Antibody variants against a Paenibacillus DUF5071 protein

A tryptophan, set in a loop beside an asparagine, marks a largely acidic site on the DUF5071 domain-containing protein from Paenibacillus. The binder is an antibody Fv. All structures and binding effects described here are computed, not measured.

Target sequence: MDIKRLIPKDKMDIDSINKLKTLDINLIRSIIPELLEWTEDANWPTTKEIGKLLLPLGNELIPHLRKIFASDDDCWKYSILVKLVKNLPESVLSEMEADLKRLALNPTEREKQELVNEEAAEILSLLQ

Starting design: VH: QVQLQESGPGLVKPSQTLSLTCSFSGFSDIPKDHGAGWIRQPSGKGLEWLAYINHDDDKAYNPSLKSRLTISKDTSKNQVSLKITSVTAADTAVYFCARLPHNFYNYWGQGTLVTVSS VL: DIQMTQSTSSLSASVGDRVTITCRASQRIDDELAWYQQKPGKAVKLLIYYVSRLYSGVPSRFSGSGSGTDYTLTISSLQQEDFATYFCQQSYKWPRTFGQGTKLEIK

Modelled complex:
Amino acid sequence: MDIKRLIPKDKMDIDSINKLKTLDINLIRSIIPELLEWTEDANWPTTKEIGKLLLPLGNELIPHLRKIFASDDDCWKYSILVKLVKNLPESVLSEMEADLKRLALNPTEREKQELVNEEAAEILSLLQ
Amino acid sequence: QVQLQESGPGLVKPSQTLSLTCSFSGFSDIPKDHGAGWIRQPSGKGLEWLAYINHDDDKAYNPSLKSRLTISKDTSKNQVSLKITSVTAADTAVYFCARLPHNFYNYWGQGTLVTVSS
Amino acid sequence: DIQMTQSTSSLSASVGDRVTITCRASQRIDDELAWYQQKPGKAVKLLIYYVSRLYSGVPSRFSGSGSGTDYTLTISSLQQEDFATYFCQQSYKWPRTFGQGTKLEIK
């Protein structure tokens, strides 16, 4: 099966994501970066559904999330925090505590303008 | 630090195209890093969302206005523009641009009045 | 489309009063709700996002609550500068939709 044909075609393509949810998780692992590109903007329903699709991968997401947090796309940082990271299990969030603390306590000016620091702080409060 | 400024014609004749521009300051490249949208408010009425464009040039339009709307961006000028074709008196409103990557409009312009009159 | 209903179009109150403004969605909106303040001749201001998160620079007398389809904005001790029109907005689905507004007037 060519899994790449099930990567969403547009911002409203929920049907492709629903098909991906029925597949073996090993197939999903091979396209994590391509799927994450659809989480760049929290305004689209595809962002929410990709967040749900990836959630079971847990710790395996961490290298990918760190890449997003190190990028200069602050809209993406906010979107991924709201639609994926806040829903991760406490054990996964604990592994990312330092990453979340950097965002919350030492944000860039653009991260503040995009509310990245406020969302990271809300997520940190869940670890208490 | 972030500021939005609408620019428009003030008066437009029926059946013509209304063109609006929103200029952004306080961002290095607003269409790249942030979404933007247009909202209007007819006199004494509520707010009506019109269009949205994001940093990847993805667009959404209010379906009640069908194909009359075109949103575009000019990243070299930090501007977002809206065109409304075939205007009528029903298009008379204050037009706002607003910043929108977060599902919520955290910065708005002051608004510009557009009157459609013969 | 998701309809947002503010059942009170106008509300009179005095400085110092506690004021509550309500907003009802025609379906569940997964807490994707914001409140805005509009004054004549001024830019619209975001007050609250995600139901209850106070936007930076907004006075702490503003608060939001609710879930499902029913949401409220509360001003705990009304100040002279709070006389304005208040709108709710959902961002759960396209198109984004606003309540018709509640005008808060001095009594």

Numbering is sequential along each chain, not by an antibody scheme. Binder residues are labelled heavy-chain or light-chain, and all others belong to the target. Each variant is compared with the reference, the best design so far.

Problem: Does heavy-chain N103L make the binder stick better to the target?

Solution: Yes, it improves predicted binding and becomes the reference. The CDR-H3 asparagine hydrogen-bonds to the backbone of target A42 and N43, whereas leucine simply rests against A42. Heavy-chain D33 also loses its salt bridge with R110, and heavy-chain H34 parts from E114. These losses do not explain the gain, though leucine may be cheaper to bury than a polar amide.

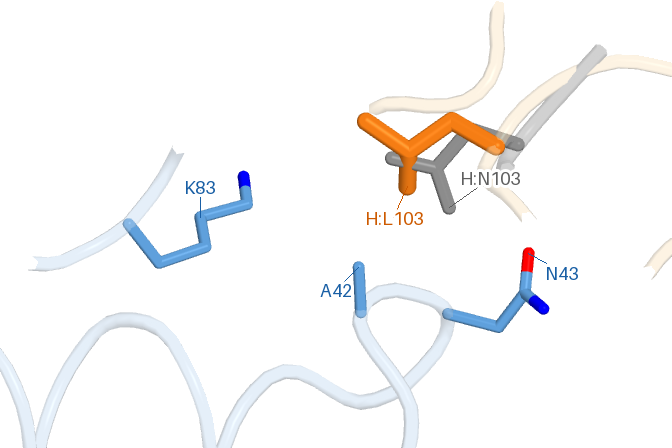
Heavy-chain N103L, with the old side chain gray, the new one orange, and target A42, N43 and K83 blue. These views use one predicted model apiece and draw its polar contacts as dashes; the text goes by what most predictions agree on, which may be fewer bonds.

Problem: Is the heavy-chain D56K+L100N variant a stronger binder?

Solution: Yes, it is predicted to be stronger, and both mutations are kept. In CDR-H2, lysine replaces an aspartate close to the like-charged target E40 and forms a salt bridge with it. In CDR-H3, the new asparagine only grazes N43, giving up leucine's packing and backbone hydrogen bond. Turning repulsion into attraction is a plausible cause, but neither mutation is tested alone.

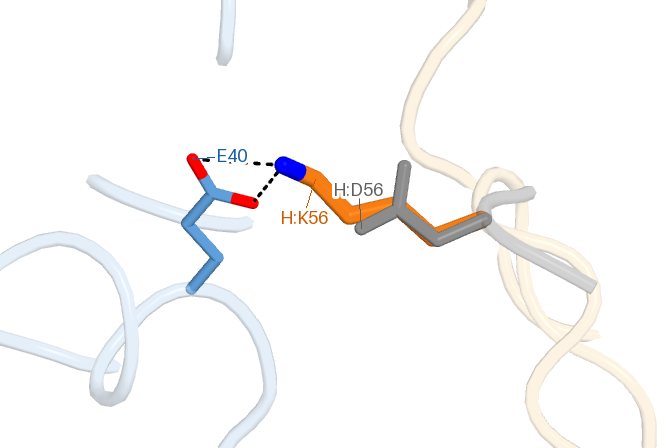
Heavy-chain D56K beside target E40.

Problem: Categorise heavy-chain S28L+D33S: affinity-enhancing, affinity-reducing, or affinity-neutral.

Solution: Affinity-neutral in the prediction, so the reference stands. In CDR-H1, leucine gains contact with target E109. Serine removes a negative charge near D73 and D74, but sacrifices a hydrogen bond to the D74 backbone and the R110 salt bridge, which the reference has regained. Gains and losses may cancel.

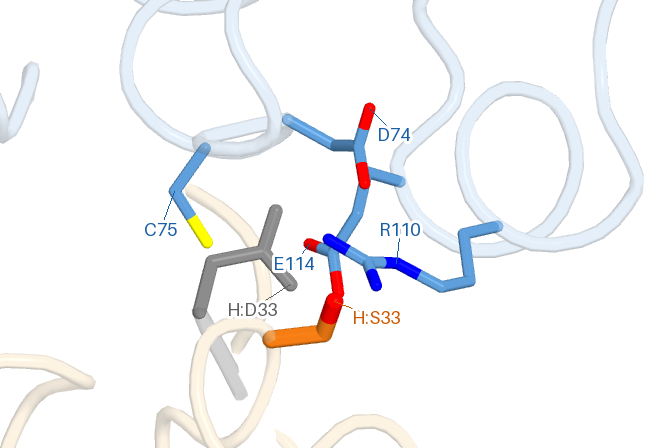
Heavy-chain D33S near target D74, C75, R110 and E114, with the old binder laid onto the new pose.

Problem: Does heavy-chain F27L + light-chain R53F render the binder less effective?

Solution: Yes, modelled binding is less effective, and the pair is dropped. The CDR-H1 leucine lies against target Q113 as phenylalanine does. In CDR-L2, the new ring keeps arginine's contact with E122 but loses its salt bridge to E119. That loss may outweigh removing a positive charge near K86, although either mutation could be responsible.

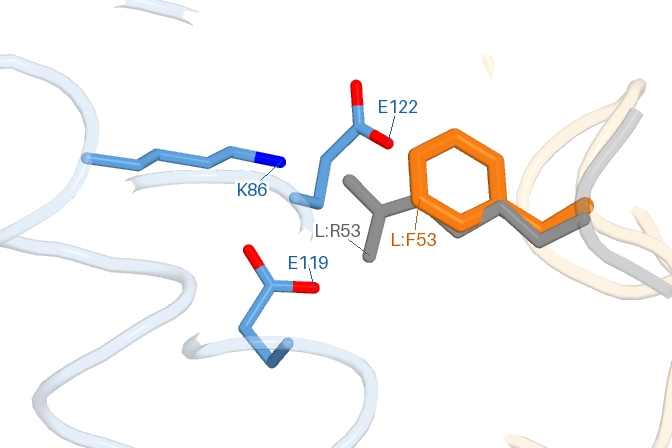
Light-chain R53F with target K86, E119 and E122.

Problem: True or false: the heavy-chain D33S+H34M variant binds less tightly than the reference.

Solution: False; it is predicted to bind more tightly and becomes the reference. Serine again removes the charge beside target D73 and D74, and this time replaces the salt bridge with hydrogen bonds to R110 and Q113. Backbone hydrogen bonds also appear from heavy-chain S28 to Q113 and heavy-chain K59 to K11. Neither histidine nor methionine steadily touches the target, so any contribution from that swap is probably indirect, perhaps through the shape of CDR-H1.

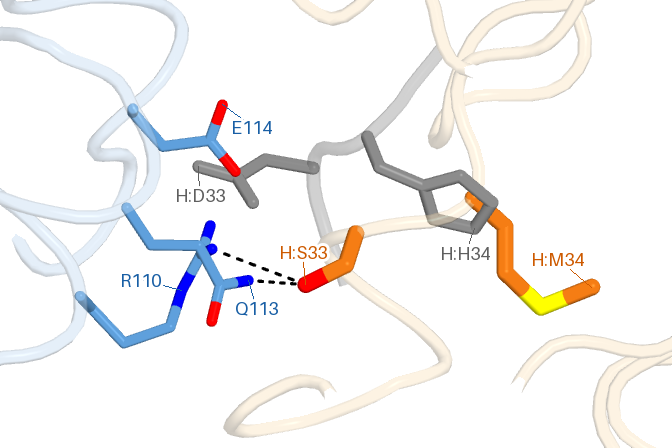
Heavy-chain D33S+H34M near target R110, Q113 and E114, with the old binder laid onto the new pose.

Problem: Does heavy-chain S33N + light-chain R53L help the binder stick to the target?

Solution: No, it makes predicted binding worse, and the reference stays. Asparagine leans on target R110 without serine's hydrogen bonds, while leucine touches E122 but cannot pair with E119. Both variants that remove this arginine fare worse, suggesting that its charge matters, though each carries a second mutation.

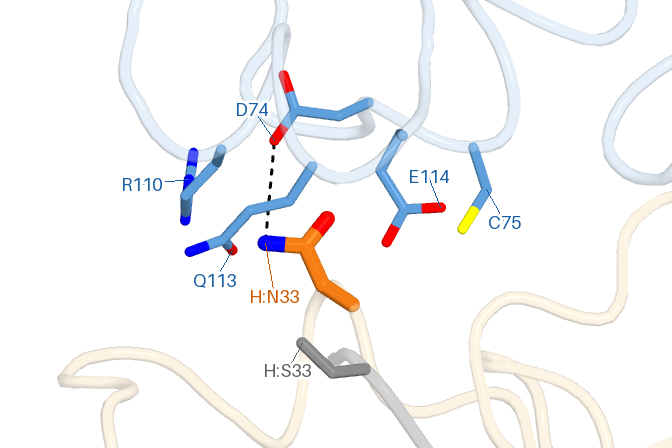
Heavy-chain S33N among target D74, C75, R110, Q113 and E114.

Problem: Is the heavy-chain S33A+H102N variant a stronger binder?

Solution: No, it is expected to bind about as well and is not kept. Alanine loses the hydrogen bonds to target R110 and Q113. The CDR-H3 asparagine retains contact with Y78 but lacks histidine's hydrogen bonds to N43 and E114. Heavy-chain P101 settles against E114, yet the contacts do not fully explain why so much loss is tolerated.

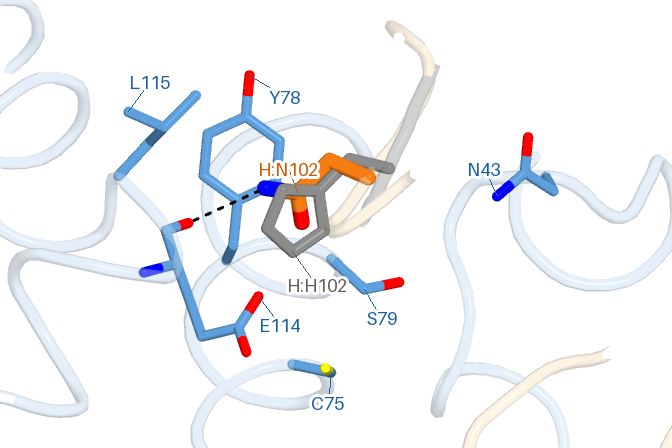
Heavy-chain H102N with target N43, C75, Y78 and E114.

Problem: Is heavy-chain G35R affinity-enhancing, affinity-reducing, or affinity-neutral?

Solution: Affinity-neutral as computed, so glycine stays. Arginine reaches from CDR-H1 to target C75 and forms a salt bridge with E114, where glycine makes no lasting contact. However, hydrogen bonds from heavy-chain S33 to Q113 and light-chain Y92 to K48 disappear. E114 already pairs with heavy-chain R99, so another positive partner may add little.

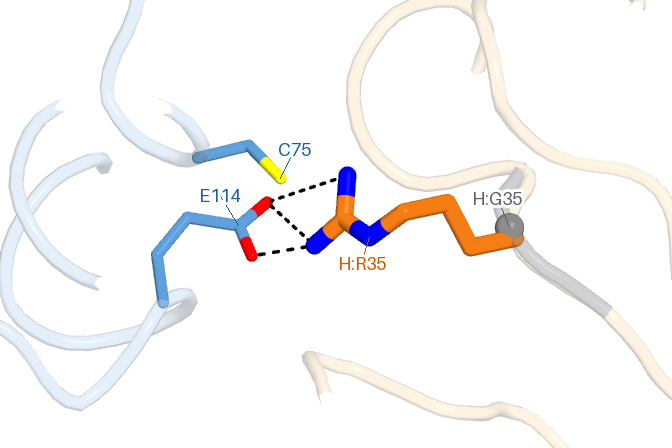
Heavy-chain G35R with target C75 and E114.

Problem: Does light-chain Y92W render the binder less effective?

Solution: No; it is modelled as about equally effective, and tyrosine stays. Either CDR-L3 ring lies against target K48, but the variant loses both tyrosine's hydrogen bond and the light-chain D30 salt bridge to that lysine. These polar contacts may be worth little because water competes for them.

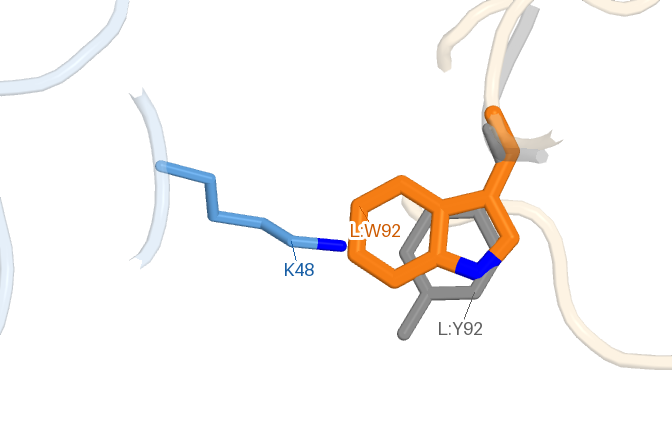
Light-chain Y92W beside target K48.

Problem: True or false: the light-chain Y50V variant binds less tightly than the reference.

Solution: False; predicted binding is roughly equal, and the reference is unchanged. The CDR-L2 tyrosine touches target V82, which the shorter valine does not reach. A new contact between heavy-chain F104 and L115 may compensate.

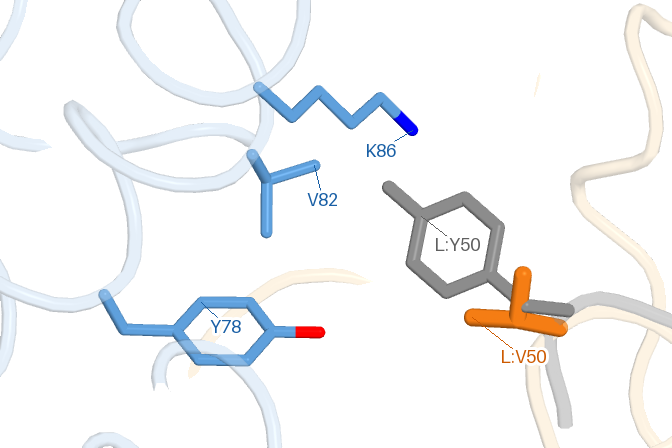
Light-chain Y50V near target Y78, V82 and K86.

Problem: Does heavy-chain F27S + light-chain Y55W make the binder stick better?

Solution: No, computed binding worsens, and neither mutation is kept. The CDR-L2 tryptophan meets target L115 more fully than tyrosine does, but serine gives up most of phenylalanine's contact with Q113. Heavy-chain S28 and S33 also lose their hydrogen bonds to the target. The phenylalanine may brace CDR-H1, though the pairing leaves the cause uncertain.

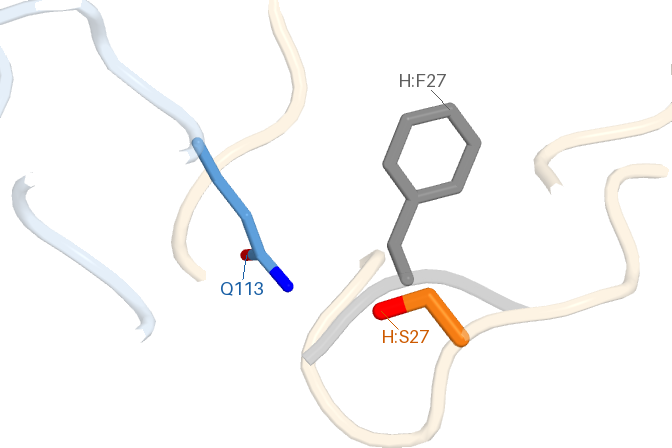
Heavy-chain F27S beside target Q113.

Problem: Is the light-chain Y55F variant a stronger binder?

Solution: No, it is predicted to bind about as well, so the reference holds. Both rings only brush target L115, which suggests that tyrosine's hydroxyl contributes little.

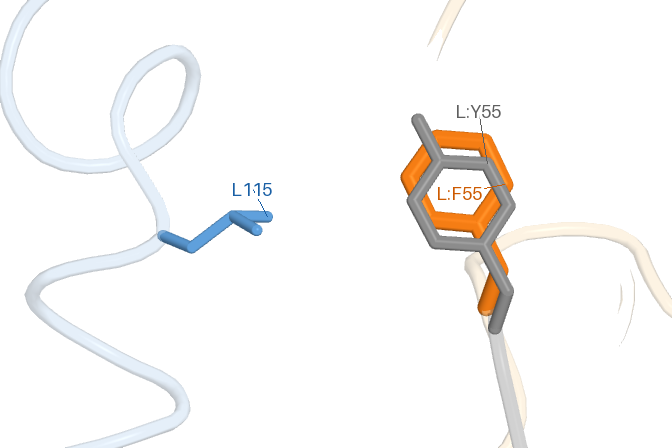
Light-chain Y55F beside target L115.

Problem: Categorise heavy-chain Y52K+K56R: affinity-enhancing, affinity-reducing, or affinity-neutral.

Solution: Affinity-reducing in the model, so the pair is dropped. In CDR-H2, arginine preserves the salt bridges to target E40 and D73. The new lysine pairs with D41 but forfeits tyrosine's hydrogen bonds to D41 and N43 and its packing against N43 and W44. Heavy-chain A60 also parts from W44. Losing the ring is the likelier cause, although it is not isolated.

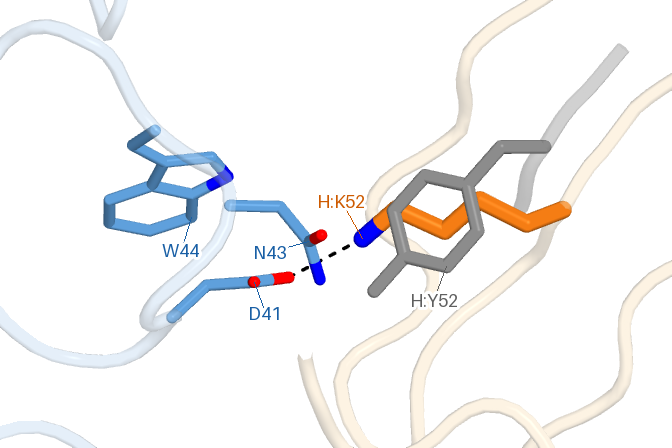
Heavy-chain Y52K with target D41, N43 and W44.

Problem: Does heavy-chain G35R + light-chain K93E render the binder less effective?

Solution: No; it is predicted to be about equally effective and is not adopted. Arginine again reaches target C75 and E114, while the CDR-L3 position makes no lasting contact with either charge. Light-chain D30 and Y92 lose their polar links to K48. The outcome matches heavy-chain G35R alone, so the charge reversal appears to matter little.

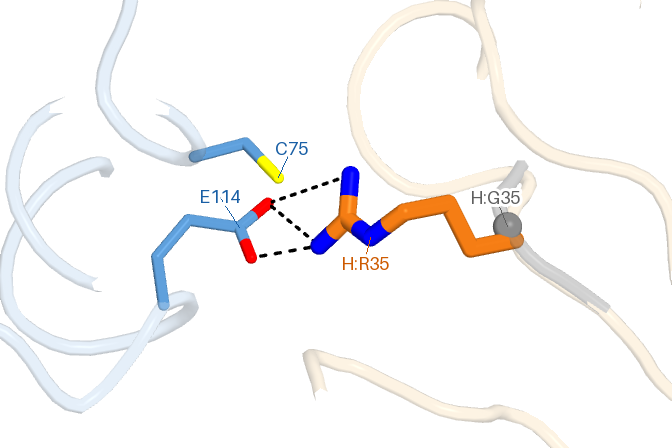
Heavy-chain G35R in the paired variant, with target C75 and E114.

Problem: True or false: the heavy-chain S28Y+N54W variant binds less tightly than the reference.

Solution: False; computed binding is roughly equal, and the reference stands. The CDR-H1 tyrosine spreads across target E109, R110 and Q113, while the CDR-H2 tryptophan trades a hydrogen bond to D41 for packing against E40 and D41. Heavy-chain A60 loses touch with W44. The added bulk seems to exchange contacts without net benefit.

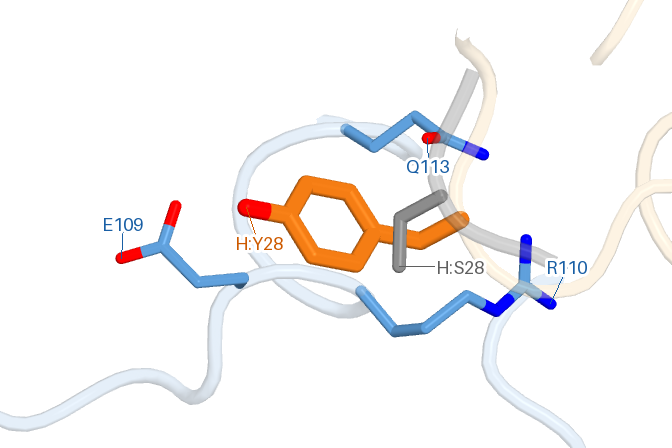
Heavy-chain S28Y with target E109, R110 and Q113.

The best design overall carries heavy-chain D33S+H34M+D56K+L100N+N103L with an unchanged light chain. It is predicted to bind far better than the start, and its interface is modelled with confidence.

Final design: VH: QVQLQESGPGLVKPSQTLSLTCSFSGFSDIPKSMGAGWIRQPSGKGLEWLAYINHKDDKAYNPSLKSRLTISKDTSKNQVSLKITSVTAADTAVYFCARNPHLFYNYWGQGTLVTVSS VL: DIQMTQSTSSLSASVGDRVTITCRASQRIDDELAWYQQKPGKAVKLLIYYVSRLYSGVPSRFSGSGSGTDYTLTISSLQQEDFATYFCQQSYKWPRTFGQGTKLEIK

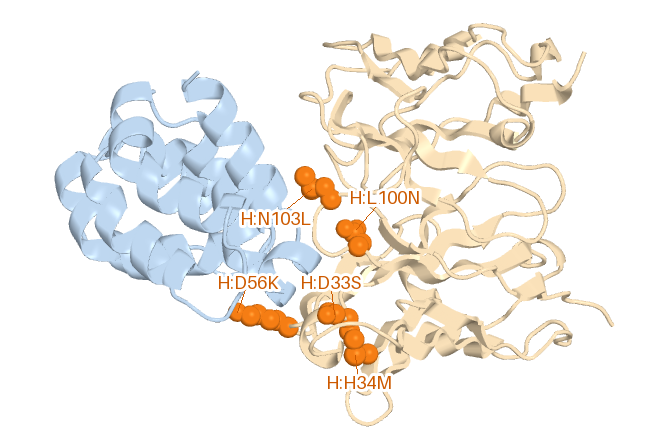
The final complex, with the target pale blue, the binder pale orange and side chains that differ from the start as orange spheres.

The predictions favor a binder that surrounds the target's D41 to W44 loop, with an aromatic tyrosine at heavy-chain 52 and a nonpolar leucine at heavy-chain 103. Light-chain W94 and R96 also hydrogen-bond to N43, though neither is varied. Around this core, the evidence comes from paired mutations. It favors positive side chains at heavy-chain 56, facing E40 and D73, and light-chain 53, facing E119. It also favors phenylalanine at heavy-chain 27 against Q113, and a small, uncharged residue at heavy-chain 33 alongside heavy-chain M34.

The predictions argue against placing acidic side chains beside E40, D73 or D74, and against giving up heavy-chain F27, heavy-chain Y52 or light-chain R53. Larger rings at heavy-chain 28 and 54 or light-chain 92, or another positive partner for E114, bring no expected gain.